Scientist: The target is a putative quinol monooxygenase from Altererythrobacter: MIIVMGYIGLPAAEQDKAMEAISALVSATRQEVGCISYSFARDLLDPDIVRISEEWASEDALKAHGQQPHMAEFGKVAATLGITARALNRYVAGDGVPI

The starting antibody Fv, with VH and VL each numbered sequentially, is: VH: QVQLQESGPGLVKPSETLSLTCTVSGGSISGLLVTWIRQPPGKGLEWIGYITSSGSTEYNPSLKSRVTISVDTSKSQFSLKLSSVTAADTAVYYCATPRRDRIFSDGSADVWGHGTTVTVSS VL: DIQMTQSPSSVSASVGDRVTITCRASQGIILDLAWYQQKPGKAPKLLIYAAKNLQSGVPSRFSGSGSGTDFTLTISSLQPEDFATYYCQQSYMGTFTFGQGTKVEIK

In silico complex, binder last:
């Protein structure tokens, strides 16, 4: 299983404007084969940060995600949404256990 | 700040294996990604591949059949092996590590070694 | 495989000129683009990360813009030390590809 964690810089004033594009990206991504979870969340203590959390069944599923039309479309509009930075890491993970 | 230094033979015969080492100092290699990049004389930069300190690799598809990147965590060393070399493999070889923001990386190559010249010649 | 195409291949310019270098990705890469400066006999130096963020210690006359597929490096007022070769590099989804380079020369 692959876990992706990170964030984007998105000024708080731009977040409402970006919501439609983010909703479209998230909705389409959740329909992909091998997408287990995919979420954007506001950081409660840093209003200019949106946290991203993803779970993918395999490396191949994650690689295929990068090639999807909805990813390319989001990439084209990213500057118009006020996104200032993007930092994401992927991790190979075993099965989760409750803690 | 981590520092990187490449080492290895400067001359390699055709059809043999090029073998280089990147030694990391000045910090922990835990969570570190090391990228190998080369530059033929008078030409542009070409990425070769990368490895994490846990051993995960990714290779340039054009080189994948000939390249192996490995790590020795006990020595803080990363290794590049390129098999079946020809004159086209003559280049300056660099190791580099990405820019880090705490634990996250943005895929840039911030810290570079000095580079080591490898010549493939009879 | 994501190809990066830089334009122009070279530019001849005078001190004080504004220089613009472009880089186009063969597919969308969001903001996963870096710019480097390389002088002869030296390792490349990171200038811009994540398309538009200035690396620490880099002069403010350098700036980056763009997203998706089209990216620009701008030097607002060229200085003698800026004559070098510039490379873009994508890092989308954990793969790395360099543009072919742009040489900035004295006119």
């Amino acid at each position: 299983m692959i876990i992706v964690m990170g964030y984007i810089g998105l000024p708080a004033a731009e977040q409402d404007k970006a919501m439609e594009a983010i909703s479209a990206l998230v909705s389409a991504t959740r329909q992909e084969v091998g997408c287990i979870s995919y979420s954007f969340a506001r950081d409660l203590l840093d209003p200019d940060i949106v946290r991203i959390s993803e779970e993918w069944a395999s490396e191949d599923a994650l690689k295929a995600h990068g090639q999807q039309p909805h990813m390319a479309e989001f990439g084209k509009v990213a500057a118009t949404l006020g996104i200032t930075a993007r930092a994401l890491n992927r991790y190979v993970a075993g099965d989760g256990v409750p803690i | 700040q981590v520092q990187l230094q490449e080492s290895g033979p400067g001359l390699v015969k055709p059809s043999e294996t090029l073998s280089l080492t990147c030694t990391v100092s000045g910090g922990s290699i835990s969570g570190l990604l090391v990228t190998w990049i080369r530059q033929p004389p008078g030409k542009g930069l070409e990425w070769i591949g990368y490895i994490t300190s846990s051993g995960s690799t990714e290779y340039n598809p054009s080189l994948k059949s000939r390249v192996t990147i490995s790590v020795d965590t006990s020595k803080s060393q990363f290794s590049l092996k390129l098999s079946s070399v020809t004159a086209a493999d003559t280049a300056v070889y660099y190791c580099a590590t990405p820019r880090r923001d705490r634990i996250f990386s943005d895929g840039s190559a911030d810290v570079w070694g000095h580079g080591t010249t490898v010549t493939v010649s009879s | 495989d994501i190809q990066m195409t830089q334009s122009p291949s070279s530019v001849s310019a005078s001190v004080g000129d504004r220089v613009t270098i472009t880089c186009r990705a063969s597919q969308g890469i969001i903001l996963d683009l870096a710019w480097y400066q390389q002088k002869p006999g030296k390792a490349p130096k990171l200038l811009i990360y994540a398309a538009k963020n200035l690396q620490s210690g880099v002069p403010s006359r350098f700036s980056g813009s763009g997203s998706g597929t089209d990216f620009t490096l701008t030097i607002s007022s060229l200085q003698p030390e800026d004559f070098a070769t510039y490379y873009c590099q994508q890092s989308y989804m954990g793969t790395f590809t360099f543009g072919q380079g742009t040489k900035v020369e004295i006119k």

Colleague: All structures and binding effects here are computed predictions, not experimental findings.

Scientist: What do you predict for target engagement with VH Y50D, VH F104L and VL I30L?

Colleague: Probably far weaker engagement, so the starting design remains the current lead. There, VH Y50 hydrogen-bonds to target R90, VH F104 rests on target M5, G6, Y7 and N89, and VL I30 touches target G75 and R86. Losing two aromatic rings may undermine these contacts, but the variant has no reliable pose to inspect.

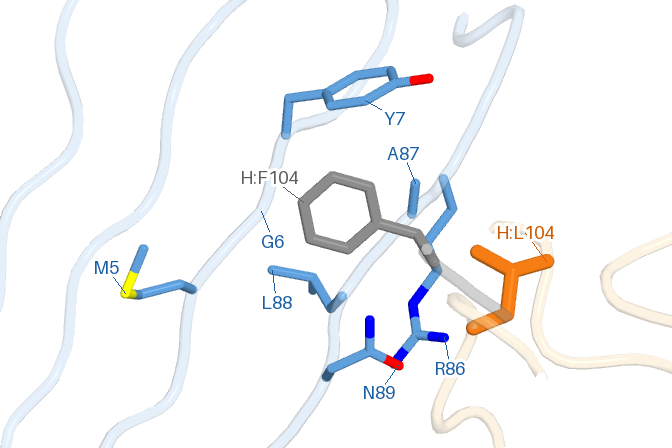
VH F104L, old side chain gray and new orange, with target residues including M5, Y7 and N89 in blue. In every panel, a dashed line is a polar contact in that particular model; the text follows the consensus of the predictions, so the two can differ.

Scientist: What happens to affinity with VH S105H and VL L31I?

Colleague: Predicted affinity rises, and this becomes the current lead. VH H105 keeps the backbone hydrogen bond to target N89. VL I31 reaches target A85 and R86 as well as I83, so its branching may fit that strand better, though neither mutation is tested alone. VL Y92 also trades target G66 and M71 for R86.

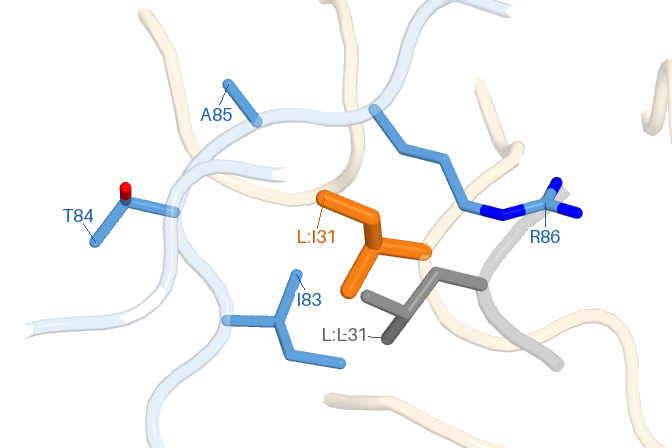
VL L31I beside target I83, T84, A85 and R86.

Scientist: Are VL D32T and Y92D likely to strengthen binding?

Colleague: No, they probably weaken it greatly. In the current lead, both residues lie against target R86, and VL D32 forms a salt bridge with it. The variant cannot be placed confidently, which suggests the new aspartate is no substitute for the old one.

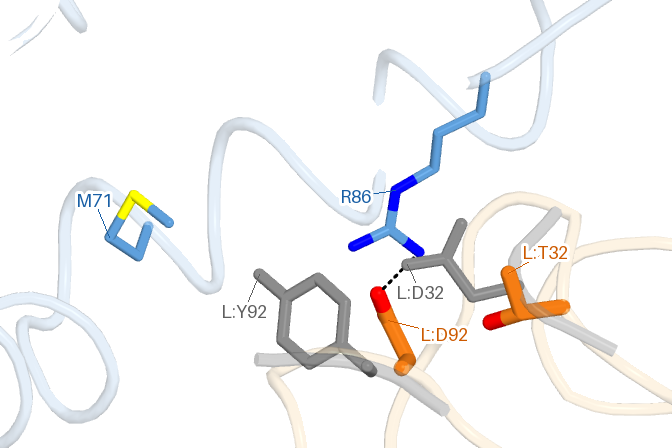
VL D32T and Y92D with target M71 and R86.

Scientist: Do VL Q27T, D32N and Y92F make this a weaker binder?

Colleague: Yes, far weaker by prediction, with no dependable pose. VL Q27 only grazes target G66, and phenylalanine preserves the ring that VL Y92 sets against target R86. I suspect the asparagine, which resembles aspartate but lacks the charge for the salt bridge.

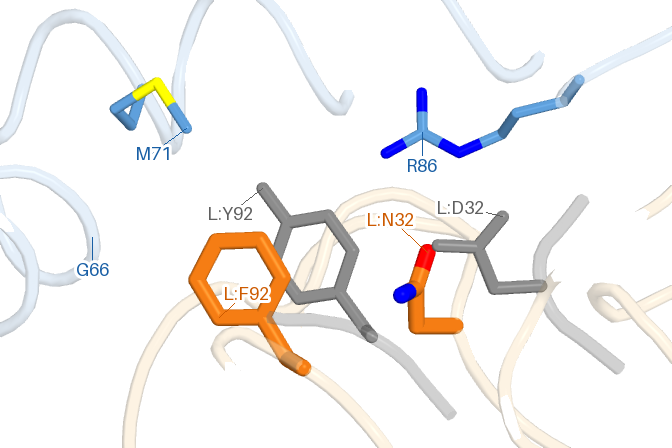
VL Y92F and D32N with target G66, M71 and R86.

Scientist: What consequence do you expect from VH I103R?

Colleague: Probably stronger engagement, making it the current lead. The isoleucine hardly reaches target N89, whereas VH R103, in a shifted pose, makes a backbone-to-backbone hydrogen bond with target R86. VH F104 leaves target M5 and G6 for T84 and A85, and the VH R102 backbone replaces VH D101 in bonding to target Y7. The benefit may come from repositioning the loop.

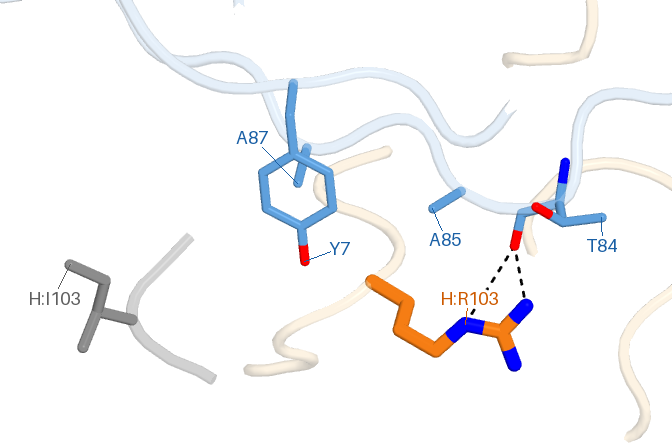
VH I103R near target Y7, T84, A85 and A87, with the old binder laid onto the new pose.

Scientist: How does affinity respond to VH R103I, F104W and H105S?

Colleague: It is predicted to fall. VH 103 and 105 keep their backbone bonds to target R86, and VH W104 adds target I83. However, serine loses histidine's packing on target A87 and N89 and its hydrogen bond to N89, while VL I30 and I31 come off target R86. Those losses may outweigh the larger ring's gain.

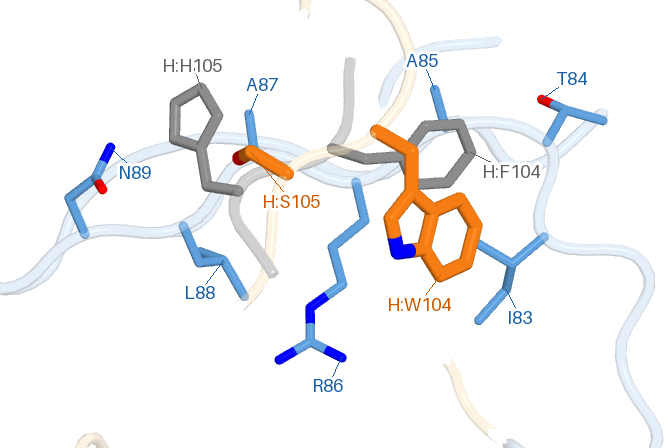
VH F104W and H105S along target residues I83 to N89.

Scientist: Is VL I30F likely to strengthen binding?

Colleague: No, it is probably neutral, so it is not kept. The ring adds target G75 and I83 to the existing A78 and R86 contacts. Losses elsewhere may offset that, including the hydrogen bond from VL S67 to the backbone of target A79.

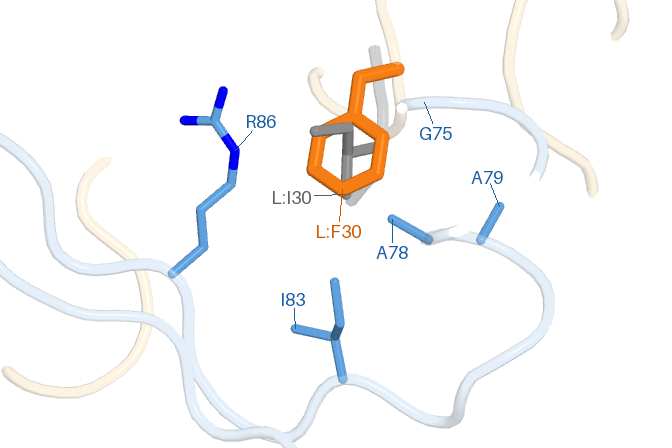
VL I30F among target G75, A78, I83 and R86.

Scientist: Do VL I31Y and Y92V weaken the binder?

Colleague: Yes, it is modelled as much weaker, and its placement is uncertain. Tyrosine may be too bulky where VL I31 fits against target I83 and R86. VL Y92 only brushes target M71 and R86 in the current lead, but its replacement could matter too.

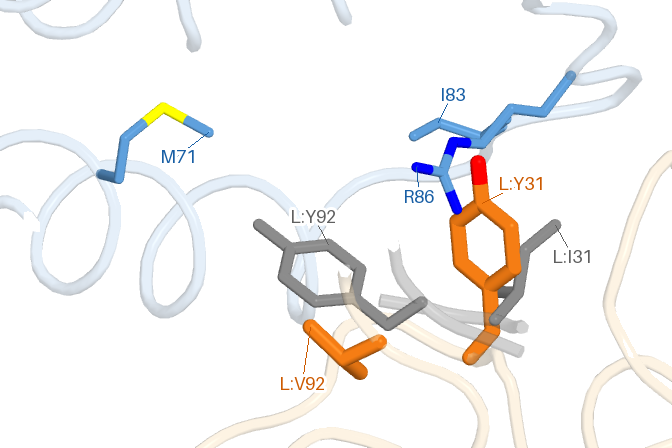
VL I31Y and Y92V with target M71, I83 and R86.

Scientist: Predict the effect on engagement of VH E58Y with VL I30V and M93L.

Colleague: Probably far weaker engagement. VH Y58 cannot keep glutamate's salt bridge to target K63, and VH Y50 loses its hydrogen bond to target R90. The smaller VL V30 touches target G75 instead of A78 and R86. VL L93 stays on target L62 and gains a backbone bond to R90, apparently too little compensation.

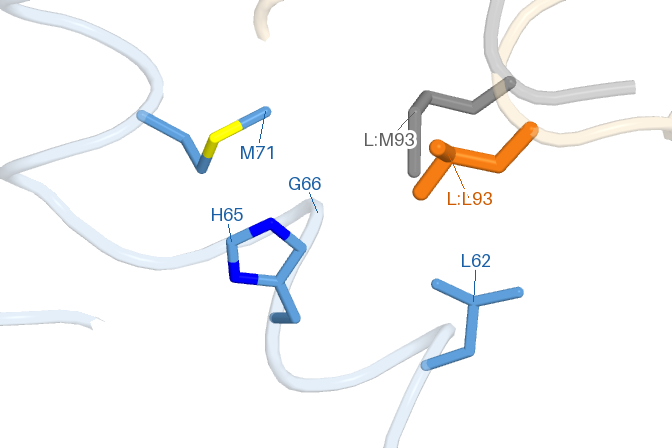
VL M93L near target L62, H65, G66 and M71.

Scientist: What happens to affinity when VH R103K and VL G94V are introduced?

Colleague: Computed affinity falls. VH K103 retains the backbone bond to target R86 and adds contact with A85. VL V94 sits against target K63 and R90, where glycine scarcely met R90. These contacts do not explain the decline.

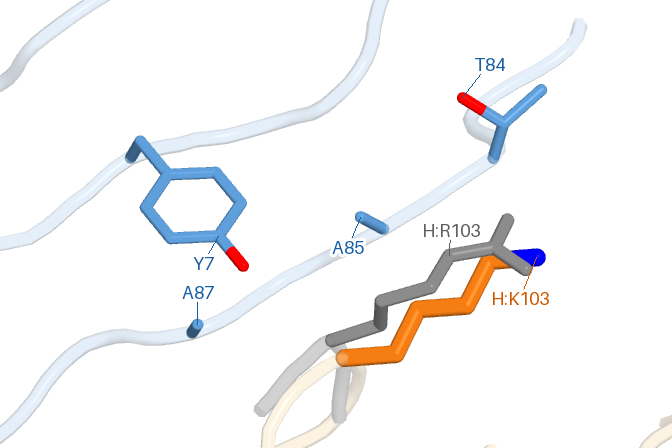
VH R103K with target Y7, T84, A85 and A87.

Scientist: Are VH Y50V and VL D32G likely to tighten binding?

Colleague: No, they probably weaken it sharply, and no convincing pose emerges. Valine cannot supply tyrosine's hydrogen bond to target R90, and glycine cannot form the salt bridge to target R86, so both arginines presumably lose a partner.

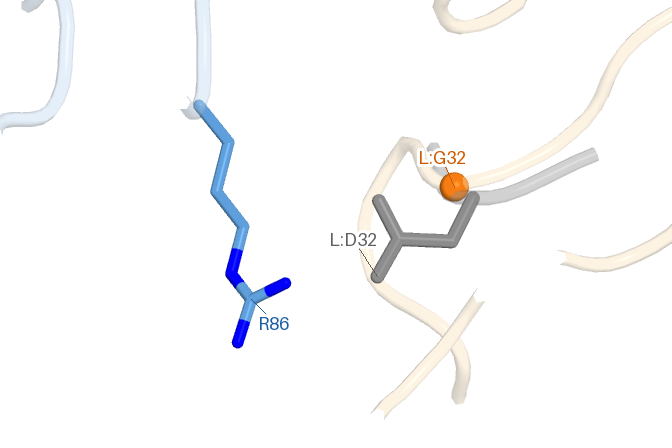
VL D32G beside target R86.

Scientist: Is the binder weaker with VH R103Q and VL D32Y?

Colleague: Yes, it is expected to be far weaker, with no trustworthy pose. Glutamine could in principle keep the backbone bond to target R86. The likelier problem is a bulky, neutral tyrosine replacing the aspartate paired with that arginine.

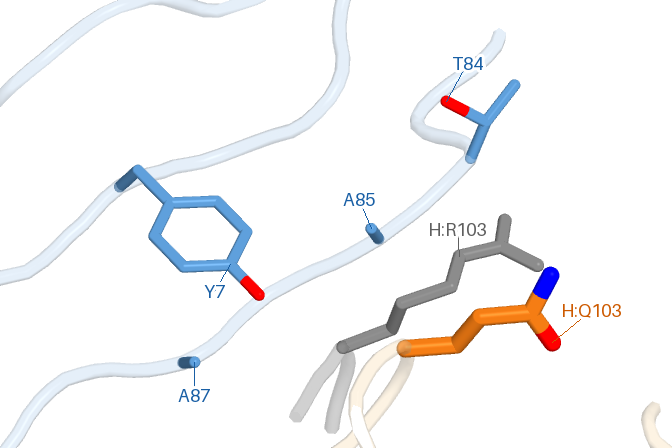
VH R103Q with target Y7, T84, A85 and A87.

Scientist: What do you predict for VH T57P, VH F104P and VL I30F?

Colleague: Probably stronger engagement, and this becomes the current lead. The pose shifts, and VH P104 rests on target Y7, A87 and N89, whereas phenylalanine lay on T84, A85 and R86. The loop gives up its backbone bonds to target R86, and VH H105 regains one to N89. VL F30 extends beyond target A78 and R86 to M71, F74 and G75, a nonpolar helix face suited to a ring. VH 57 makes no steady contact either way. Since VL I30F alone is neutral, the gain seems to need at least one proline.

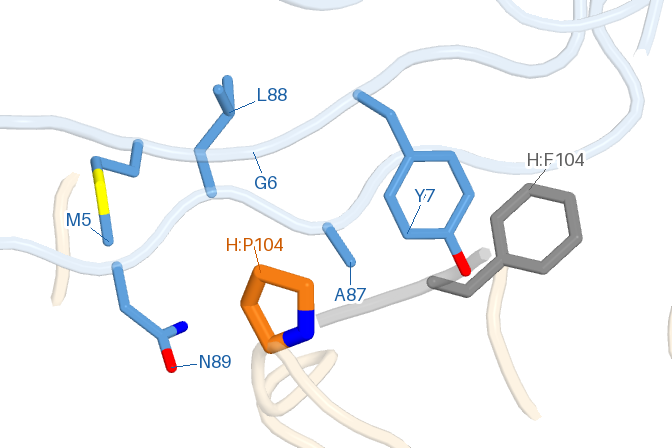
VH F104P near target Y7, A87 and N89, with the old binder laid onto the new pose.

Scientist: Where does affinity go with VH Y50F, VL I31K and VL D32S?

Colleague: It falls steeply in the prediction, leaving the pose unresolved. VH F50 lacks the hydroxyl for bonding to target R90. VL K31 puts a positive charge where isoleucine meets target I83, A85 and R86, just as VL S32 removes the neighbouring negative one. That may repel the arginine.

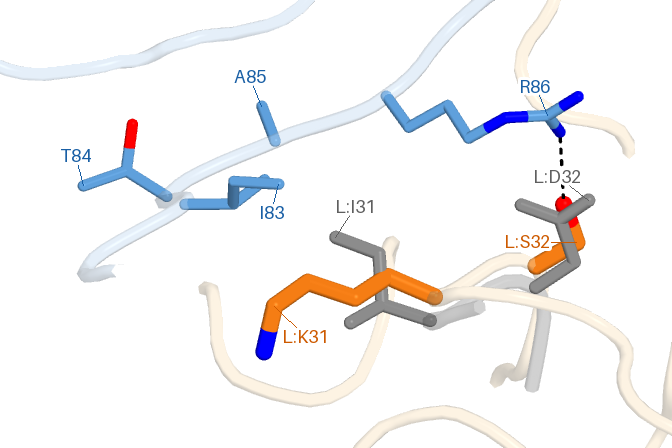
VL I31K and D32S with target I83, T84, A85 and R86.

Scientist: Are VL I31F and D32V likely to strengthen binding?

Colleague: No, they probably weaken it severely. With no reliable pose, I can only infer that phenylalanine crowds target I83 and A85, where isoleucine fits, while valine forfeits the salt bridge to target R86.

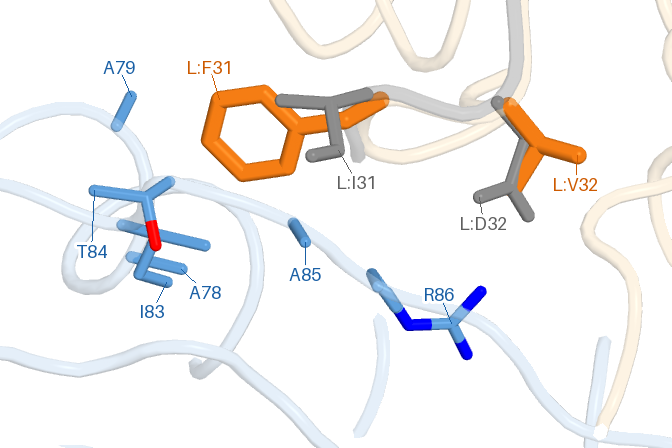
VL I31F and D32V near target A78, I83, A85 and R86.

Scientist: Which design comes out best overall?

Colleague: The one carrying VH T57P, I103R, F104P and S105H with VL I30F and L31I. It is predicted to bind far better than the start, with a confidently modelled interface: VH: QVQLQESGPGLVKPSETLSLTCTVSGGSISGLLVTWIRQPPGKGLEWIGYITSSGSPEYNPSLKSRVTISVDTSKSQFSLKLSSVTAADTAVYYCATPRRDRRPHDGSADVWGHGTTVTVSS VL: DIQMTQSPSSVSASVGDRVTITCRASQGIFIDLAWYQQKPGKAPKLLIYAAKNLQSGVPSRFSGSGSGTDFTLTISSLQPEDFATYYCQQSYMGTFTFGQGTKVEIK

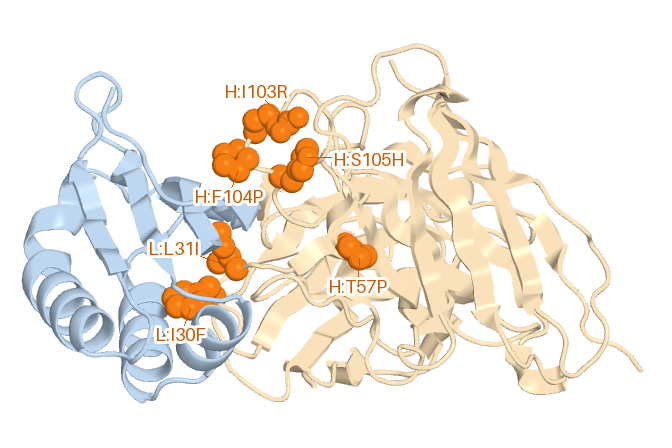
The final complex, target pale blue and binder pale orange, with side chains that differ from the start as orange spheres.

Scientist: What does this target want from a binder?

Colleague: The predictions favor surrounding target R86 with aspartate at VL 32 and hydrophobic neighbours: isoleucine at VL 31 against the strand and, in the final pose, phenylalanine at VL 30 against the helix. They favor a compact VH P104 on target Y7, A87 and N89, with the VH H105 backbone bonding to N89, though these mutations are only seen to help in combination. Tyrosine at VH 50 and glutamate at VH 58 supply polar partners for target R90 and K63, while VL Y92 and M93 cover the helix around target L62 and G66.

Avoid stripping those basic residues of their partners, or putting an aromatic or positive side chain at VL 31. Every variant replacing VL D32 or VH Y50 is predicted to bind far worse, although each carries other mutations too.